# Designing an antibody against a Halomonas DUF2835 protein

An arginine projects from a strand of the target, the DUF2835 domain-containing protein of Halomonas, and meets a glutamate and a tryptophan of the starting antibody Fv. All structures and outcomes here are computed, and none has been confirmed by experiment.

Target: MPTIDVVINLHYDECLAYYEGRIANVRTRSVDGRWVIFPAEAIRKVINRDGVRGIYRLRFSEQGRFISIAPLNTR

Starting design: VH: QVQLQQSGAEVMKPGASVKISCKGTGYTFTFEWMEWVKQRPGHGLERIGEIFPYSGTTNYNEKFRGKATFTADKSSKTAYMQLSSLTSEDSAVYYCARLSSTLVFGLYWGQGTSVTVSS VL: DVLMTQTPLSLPVSLGDQASISCRSSQSLVDSSGDTYLEWYLQKPGQSPKLLIYKASNRYSGVPDRFSGSGSGTDFTLKISRVEAEDLGVYYCFQSFSPPLTFGGGTKLEIK

Predicted structure:
């Protein structure tokens, strides 16, 4: 199952744009510098009081559909 | 507010090496990519490459592979670029720039560091 | 690599003129969400570049409304409706769509 490790750096206020449904996808960088796009609904699964800040592991199906997100380092 | 403070101007002899510093404050230094850009007098902007301070991952423009080496010190929030085997073609202003990774787009630039290579 | 071609290389103007600067990319800069990853920077003499326009048409905070960006896909334009002395310098387009990130060659806005 393919994984990509990405950096996400969203302050809590910035996460609100995704909750309002104005932005369907998040675009960010992998730790090796590639651009990665995933559904904004994933933000809800990892948001905390400081927003979504750190390194996260994304999992995709073999067909490229987003499956899950998990924190790796969120200091 | 984001601030990138670069080290001072350098006058160097051919064949020497120089190390330029860039201290980043006002953002999460470890989780944002740092770009390095060269500008020779009368020329445009030329991207050298980038470093991700958290992991130390680097990506270089192939033209500068072997010429430039990037490092970062997370505790001092400082990125470094070393240029080796200096020639007159390395005389330029060098910028560091933070690349926004998620919502806030754009490069935020340091003030530049002038390197002059003369015999 | 995405090639960014700016025209003209030099644009002599009189103060108060309208100025128009073109940027063309070798591939589309639009992602699957419809966002365009084209930025404009101004480098005034002796200064570092400063962001003017992001996502092709959005003015960055504090940028006067005489600056406007337009375009889609591969063809982009920066317009200055009434050039002021503080607008002189070199304008760069920049793409953040596809690694490696690339700049246009620059357009120098200068007095006739």
């Amino acid at each position: 199952m393919p994984t990509i490790d990405v950096v996400i750096n969203l302050h809590y206020d910035e996460c609100l744009a995704y909750y309002e449904g104005r932005i369907a996808n998040v675009r960010t960088r992998s730790v090796d510098g590639r651009w990665v796009i995933f559904p904004a609904e994933a933000i809800r699964k990892v948001i905390n009081r400081d927003g979504v800040r750190g390194i996260y592991r994304l999992r995709f199906s073999e067909q490229g559909r987003f499956i899950s997100i998990a924190p790796l380092n969120t200091r | 507010q984001v601030q990138l403070q670069q080290s001072g101007a350098e006058v160097m002899k051919p064949g020497a090496s120089v190390k330029i510093s860039c201290k980043g404050t006002g953002y999460t230094f470890t989780f944002e990519w740092m770009e390095w850009v060269k500008q020779r007098p009368g020329h445009g902007l030329e991207r050298i490459g980038e470093i991700f301070p958290y992991s130390g991952t680097t990506n270089y423009n192939e033209k500068f592979r072997g010429k430039a080496t990037f490092t970062a010190d997370k505790s001092s929030k400082t990125a470094y670029m070393q240029l080796s085997s200096l020639t007159s073609e390395d005389s330029a202003v060098y910028y560091c720039a933070r690349l926004s990774s998620t919502l806030v787009f754009g490069l935020y630039w340091g003030q530049g560091t002038s390197v002059t290579v003369s015999s | 690599d995405v090639l960014m071609t700016q025209t003209p290389l030099s644009l002599p103007v009189s103060l108060g003129d309208q100025a128009s600067i073109s940027c063309r990319s070798s591939q589309s800069l639009v992602d699957s969400s419809g966002d365009t990853y084209l930025e404009w920077y101004l480098q005034k003499p002796g200064q570092s570049p400063k962001l003017l326009i992001y996502k092709a048409s959005n003015r960055y905070s504090g940028v006067p409304d005489r600056f406007s960006g337009s375009g889609s896909g591969t063809d982009f334009t920066l317009k200055i409706s009434r050039v002021e002395a503080e607008d002189l310098g070199v304008y760069y387009c920049f793409q953040s769509f596809s690694p490696p990130l690339t700049f246009g060659g620059g357009t120098k806005l200068e007095i006739k």

H: and L: mark the antibody's heavy and light chains, and target residues have no prefix. Numbering is sequential along each chain rather than following an antibody scheme. Each mutant is compared with the parent sequence, the best design so far, and its edits carry forward only where stated.

## The heavy-chain loops

What does H:T28I + H:S101E do, given that H:Thr28 grazes Asn9 and Arg53 and the H:Ser101 backbone hydrogen-bonds to the target's Thr28? The modelled interface deteriorates. No reliable pose emerges, so contacts cannot show which edit is responsible.

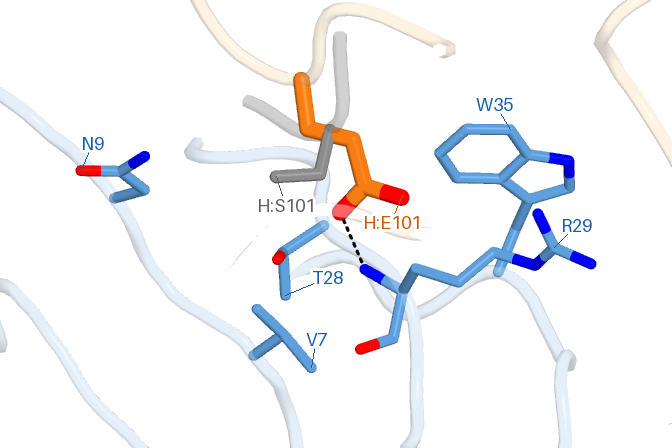
H:S101E near Thr28, Arg29 and Trp35, with the old side chain gray, the new one orange and target residues blue. These views use one predicted model apiece and draw its polar contacts as dashes; the text counts only contacts that most of the models share.

H:Tyr54 rests on Ile55 and hydrogen-bonds to Asn73, while L:Ser32 has no stable contact. How does H:Y54G + L:S32M fare? This mutant is expected to be a weaker binder. Its placement is uncertain, but glycine may leave the hydrophobic Ile55 uncovered.

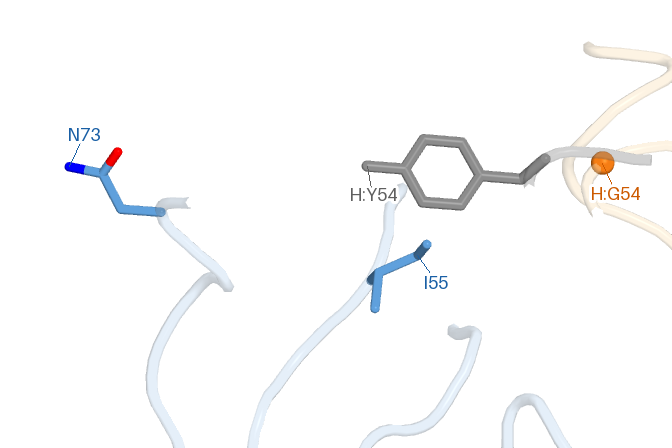
H:Y54G beside Ile55 and Asn73.

What follows from H:S100R, at a CDR-H3 serine with no lasting hold on the target? The modelled interaction gets much stronger, and the mutant becomes the parent sequence. H:Arg100 bonds to Asn9 through its own backbone, while H:Tyr54 loses its bond to Asn73. Serine has the same backbone atoms, so arginine may help by repositioning the loop.

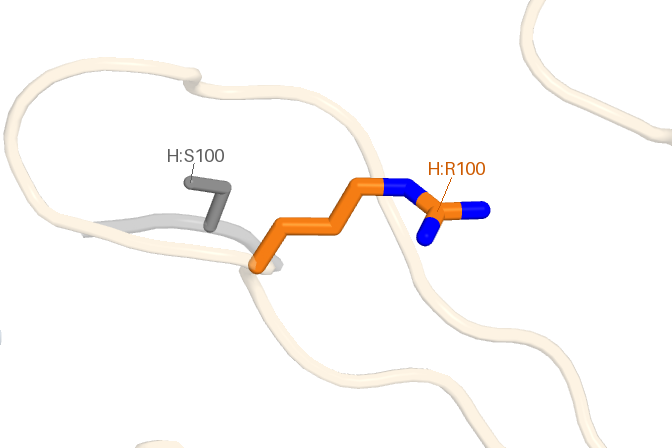
H:S100R, with no target residue near enough to draw.

In this parent sequence, H:Phe31 lies against Gly54, Ile55, Asn73 and Thr74, and H:Thr102 touches Leu10 and bonds to the Asn9 backbone. What happens with H:F31V + H:T102K? The pair is computed to be highly unfavorable. No dependable pose results. Valine may cover too little surface, or a long, charged lysine may fit poorly against the strand.

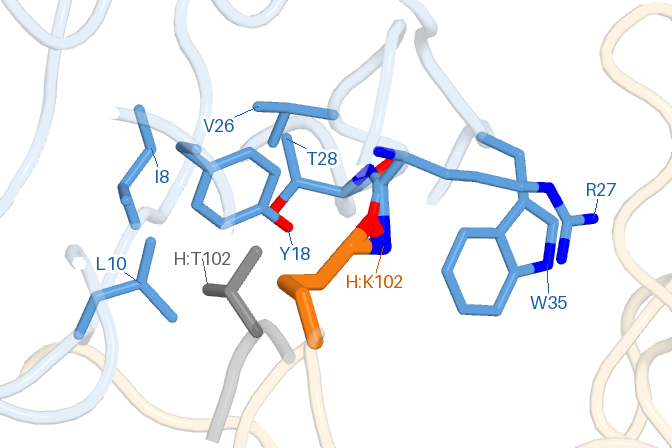
H:T102K among Ile8, Leu10, Tyr18 and Thr28.

H:Trp33 spans Arg29 through Gly33, H:Ser101 now bonds to Glu14, and H:Leu103 touches Glu14 and Tyr18. Where does H:W33F + H:S101P + H:L103G lead? The modelled interface improves, and all three edits carry forward. H:Pro101 nestles against Val7, Asn9 and Arg29, with backbone bonds to Thr28 and Arg29. H:Phe33 retains Arg29 and Gly33, H:Gly103 skims Arg27, and H:Thr102 gains Ile8. Rigid proline and flexible glycine may together seat the loop more closely, though no edit is isolated.

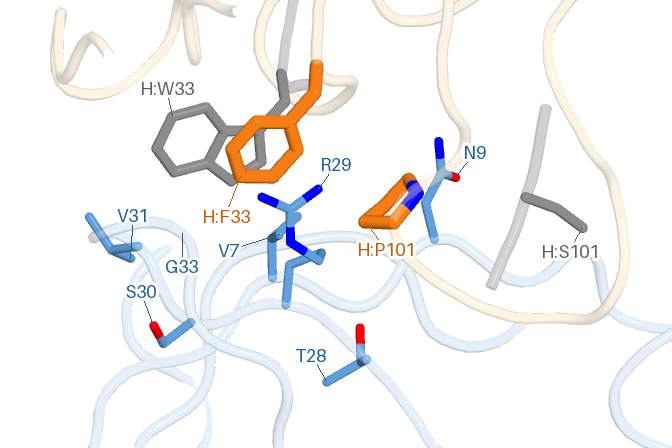
H:W33F + H:S101P around Val7, Asn9, Arg29 and Gly33.

## The light chain at Trp35 and Arg27

L:Pro99 leans on Trp35, whereas L:Pro100 makes no consistent contact. What is the effect of L:P99S + L:P100R? It is expected to enhance affinity, and both edits join the parent sequence. L:Ser99 only brushes the target, and L:Arg100 finds no steady partner. Elsewhere, H:Glu35 gains a salt bridge to Arg29 and the L:Ser96 backbone bonds to Trp35, although Arg29 also nears the positive H:Arg47 and loses its backbone bond with H:Pro101. The benefit seems indirect, perhaps from a loop freed of its prolines.

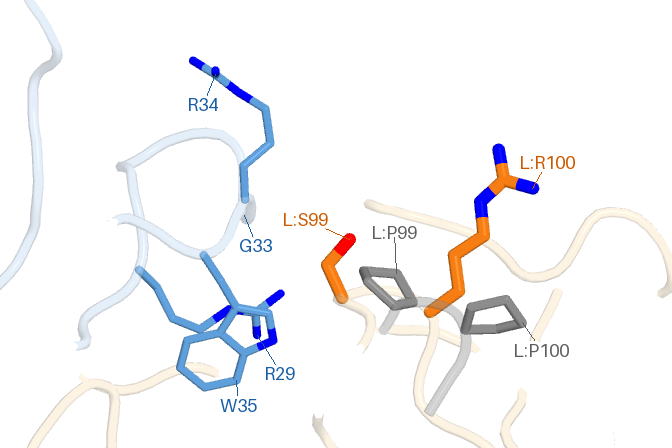
L:P99S + L:P100R with Arg29, Gly33, Arg34 and Trp35.

L:Phe97 hydrogen-bonds to Arg27 through its backbone. What does L:F97L do? The modelled interaction stays about as strong. Leucine keeps the bond, which requires no ring.

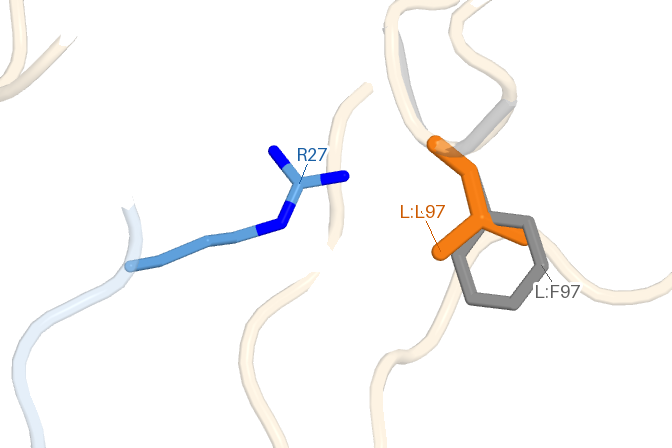
L:F97L next to Arg27.

And L:F97W, which enlarges the ring at that same backbone contact? The edit is computed to be roughly neutral. The Arg27 bond persists, while H:Pro101 regains its backbone bond with Arg29 and L:Ser33 loses its bond to Asn25. Side-chain size appears to matter little here.

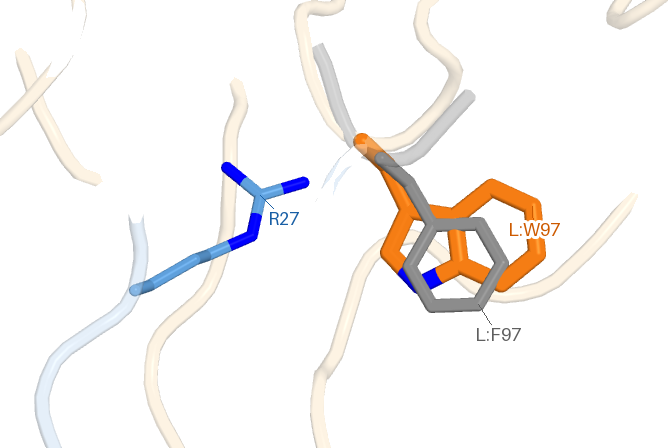
L:F97W next to Arg27.

L:Tyr37 lies against Arg27. How does L:Y37W compare? Expected affinity hardly moves. Tryptophan also lies on Arg27, and the bond between H:Pro101 and Arg29 returns. Either flat ring can plausibly support the arginine.

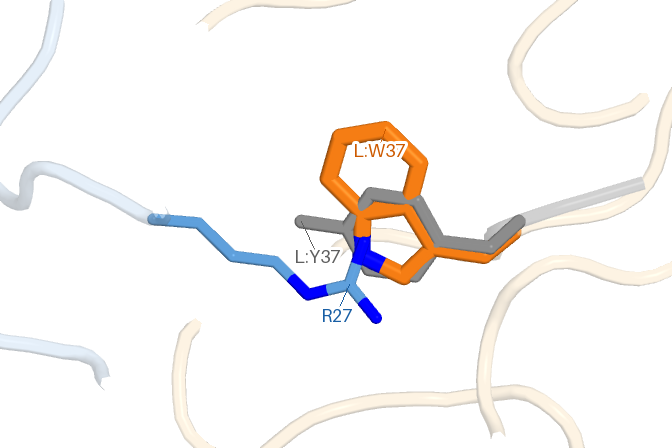
L:Y37W beside Arg27.

## Arg29 and the patch around Val7 and Ile55

H:Phe31 now covers Val7, Arg53, Gly54 and Ile55, H:Glu50 forms a salt bridge with Arg29, and L:Ser33 bonds to Asn25. What comes of H:F31M + H:E50K + L:S33D? The modelled interaction gets weaker. H:Met31 only grazes Val7 and Ile55, H:Lys50 puts positive charge beside Arg29, and L:Asp33 touches Asn25 and Ile37 without the hydrogen bond. Charge repulsion and lost aromatic packing are both plausible causes.

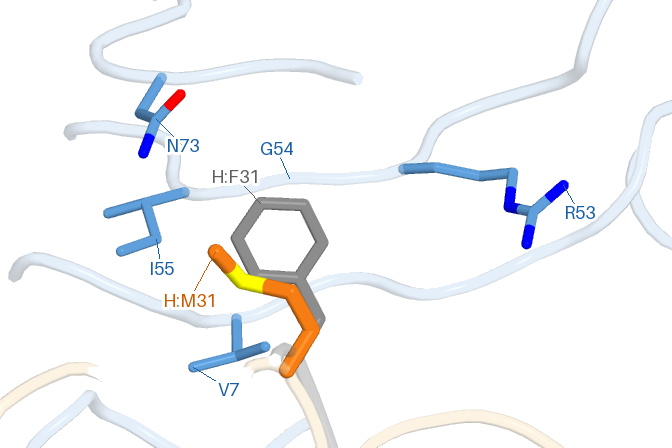
H:F31M over Val7, Arg53, Gly54 and Ile55.

H:Phe52 sits on Val7, Val31 and Ile55, and H:Tyr54 on Ile55 and Asn73. H:Arg100 now bonds to the Asn9 backbone and pairs with Glu14. How does H:F52G + H:Y54N + H:R100A turn out? The modelled interface deteriorates sharply. H:Gly52 and H:Ala100 hold nothing steadily, and H:Asn54 scarcely reaches Ile55. Hydrophobic cover and a salt bridge vanish together, and both losses probably contribute.

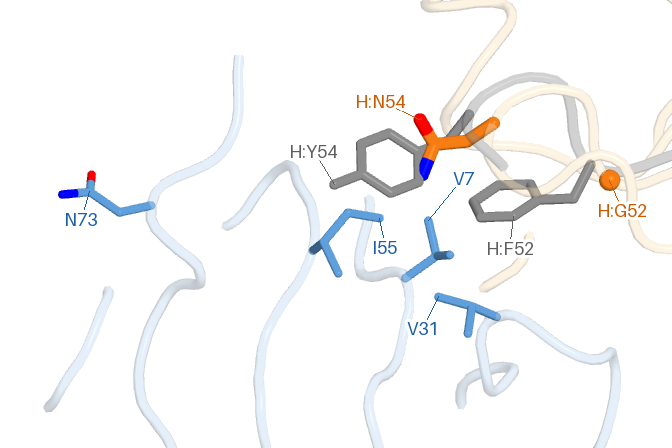
H:F52G + H:Y54N with Val7, Val31, Ile55 and Asn73.

What about H:Y54L + L:S96L, replacing that same tyrosine and a serine whose backbone bonds to Arg27 and Trp35? This mutant is expected to bind about as well as the parent sequence. H:Leu54 still covers Ile55, though H:Phe31 slips off it. L:Leu96 preserves the backbone bonds and adds contact with Trp35. Set beside the glycine and asparagine mutants, this suggests that hydrophobic bulk may suffice at H:54.

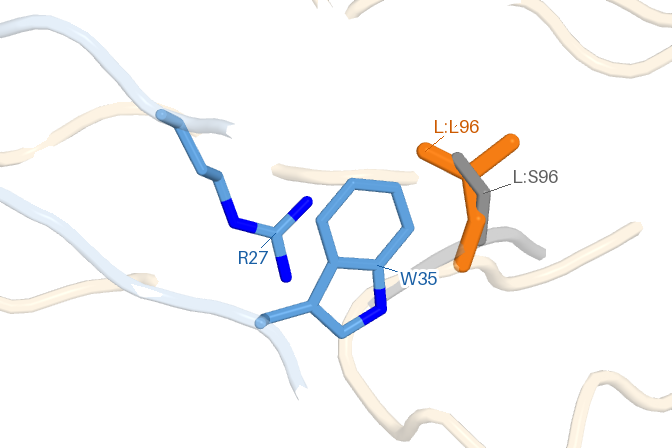
L:S96L with Arg27 and Trp35.

What does H:F31Y do by adding a hydroxyl to the ring over Val7, Arg53, Gly54 and Ile55? The modelled interface holds level. Tyrosine retains those contacts and bonds to the Arg75 backbone. A bond at the target's probably mobile chain end may be worth little.

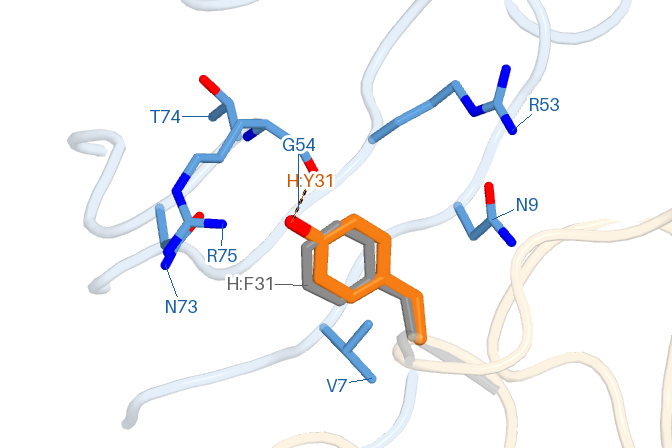
H:F31Y near Val7, Arg53, Gly54 and Arg75.

## The surroundings of Arg27

L:F97D places a negative charge on the residue whose backbone holds Arg27. How does the design respond? Predicted affinity is essentially unchanged. Aspartate keeps the backbone bond and forms no salt bridge. Like leucine and tryptophan, it points to a position that works through its main chain.

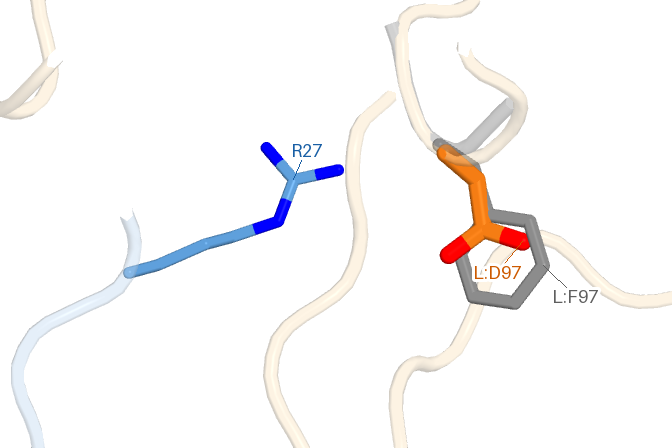
L:F97D next to Arg27.

What if L:Y37N swaps the ring lying on Arg27 for a small amide? The edit is computed to be neither favorable nor unfavorable. L:Asn37 hydrogen-bonds to Arg27, L:Asp31 gains a salt bridge to it, and H:Pro101 again bonds with Arg29. Polar contacts may make up for the lost packing.

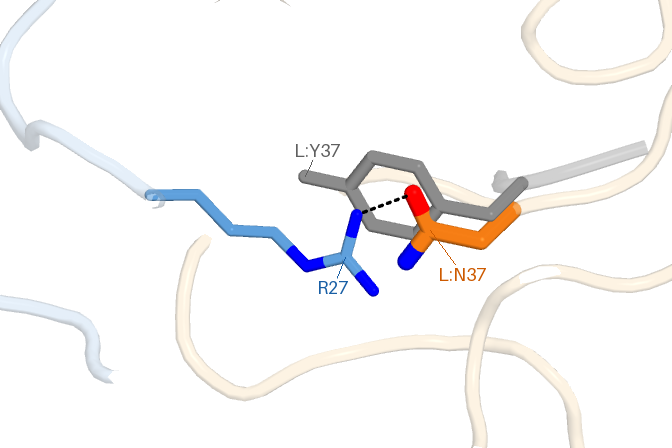
L:Y37N beside Arg27.

## CDR-H1 and CDR-H3 around Asn9

H:Phe31 covers the Val7 and Ile55 patch, while H:Arg100 links the Asn9 backbone and Glu14. What results from H:F31A + H:R100H? The pair is expected to reduce affinity greatly. H:Ala31 makes only glancing contact with Val7 and Asn9. H:His100 keeps the Asn9 bond but, being shorter and mostly neutral, lacks the salt bridge. Either loss could account for the decline.

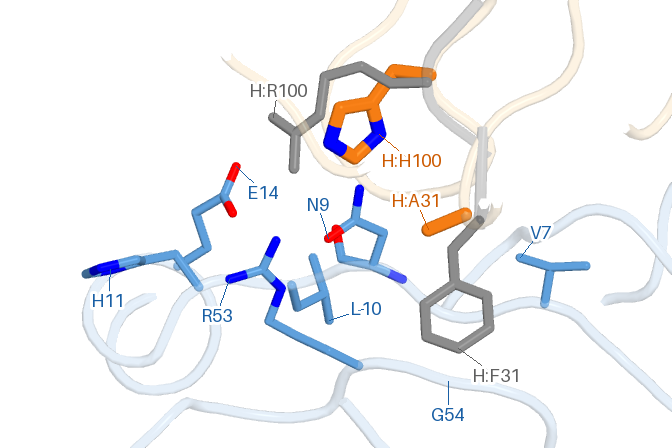
H:F31A + H:R100H with Val7, Asn9, Glu14 and Arg53.

H:Glu32 bonds to Asn9, and L:Tyr37 rests on Arg27. H:Thr102 fits among Ile8, Leu10 and Thr28, bonding to Thr28 and the Asn9 backbone. How does H:E32P + H:T102Y + L:Y37I fare? The modelled interaction gets far weaker. H:Pro32 lets go of Asn9, H:Tyr102 retains only Leu10, and H:Arg100 loses its bonds to Asn9 and Glu14. L:Ile37 still touches Arg27. Since that position also accepts tryptophan and asparagine, the heavy-chain edits are the likelier cause.

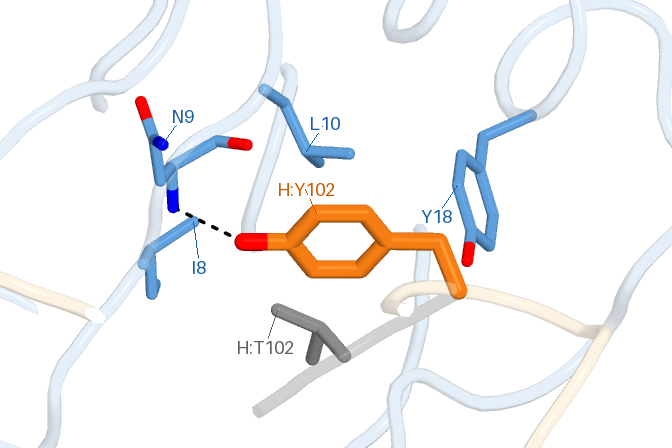
H:T102Y near Ile8, Asn9, Leu10 and Tyr18, with the old binder laid onto the new pose.

## The interface as a whole

The best design carries H:W33F + H:S100R + H:S101P + H:L103G + L:P99S + L:P100R and is expected to be a much stronger binder than the start, with a confidently predicted interface.

Final design: VH: QVQLQQSGAEVMKPGASVKISCKGTGYTFTFEFMEWVKQRPGHGLERIGEIFPYSGTTNYNEKFRGKATFTADKSSKTAYMQLSSLTSEDSAVYYCARLRPTGVFGLYWGQGTSVTVSS VL: DVLMTQTPLSLPVSLGDQASISCRSSQSLVDSSGDTYLEWYLQKPGQSPKLLIYKASNRYSGVPDRFSGSGSGTDFTLKISRVEAEDLGVYYCFQSFSSRLTFGGGTKLEIK

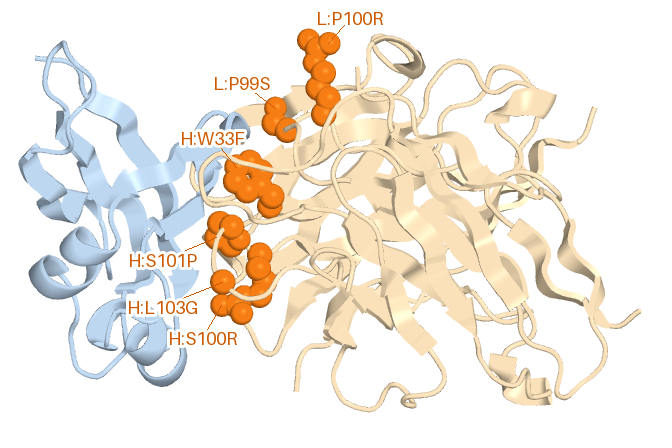
The final complex, with the target pale blue, the binder pale orange and side chains that differ from the start as orange spheres.

The predictions favor a CDR-H3 fitted closely to the target's strands, with a long, positive H:Arg100 reaching Asn9 and Glu14, H:Pro101 against Val7 and Arg29, and a small, hydrogen-bonding H:Thr102. Nearby, H:Glu32 holds Asn9, and the acidic H:Glu35 and H:Glu50 pair with Arg29. The Val7 and Ile55 patch appears to prefer aromatic rings at H:31 and H:52 and a sizeable hydrophobic residue at H:54.

On the light chain, the predictions favor serine and arginine together over the prolines at L:99 and L:100. Positions L:37 and L:97 accept varied side chains with no clear computed gain.

The changes to avoid, inferred from combined edits, are stripping bulk from the hydrophobic patch, making H:50 positive, shortening H:Arg100, and disturbing the Asn9 bonds with proline at H:32 or a large side chain at H:102.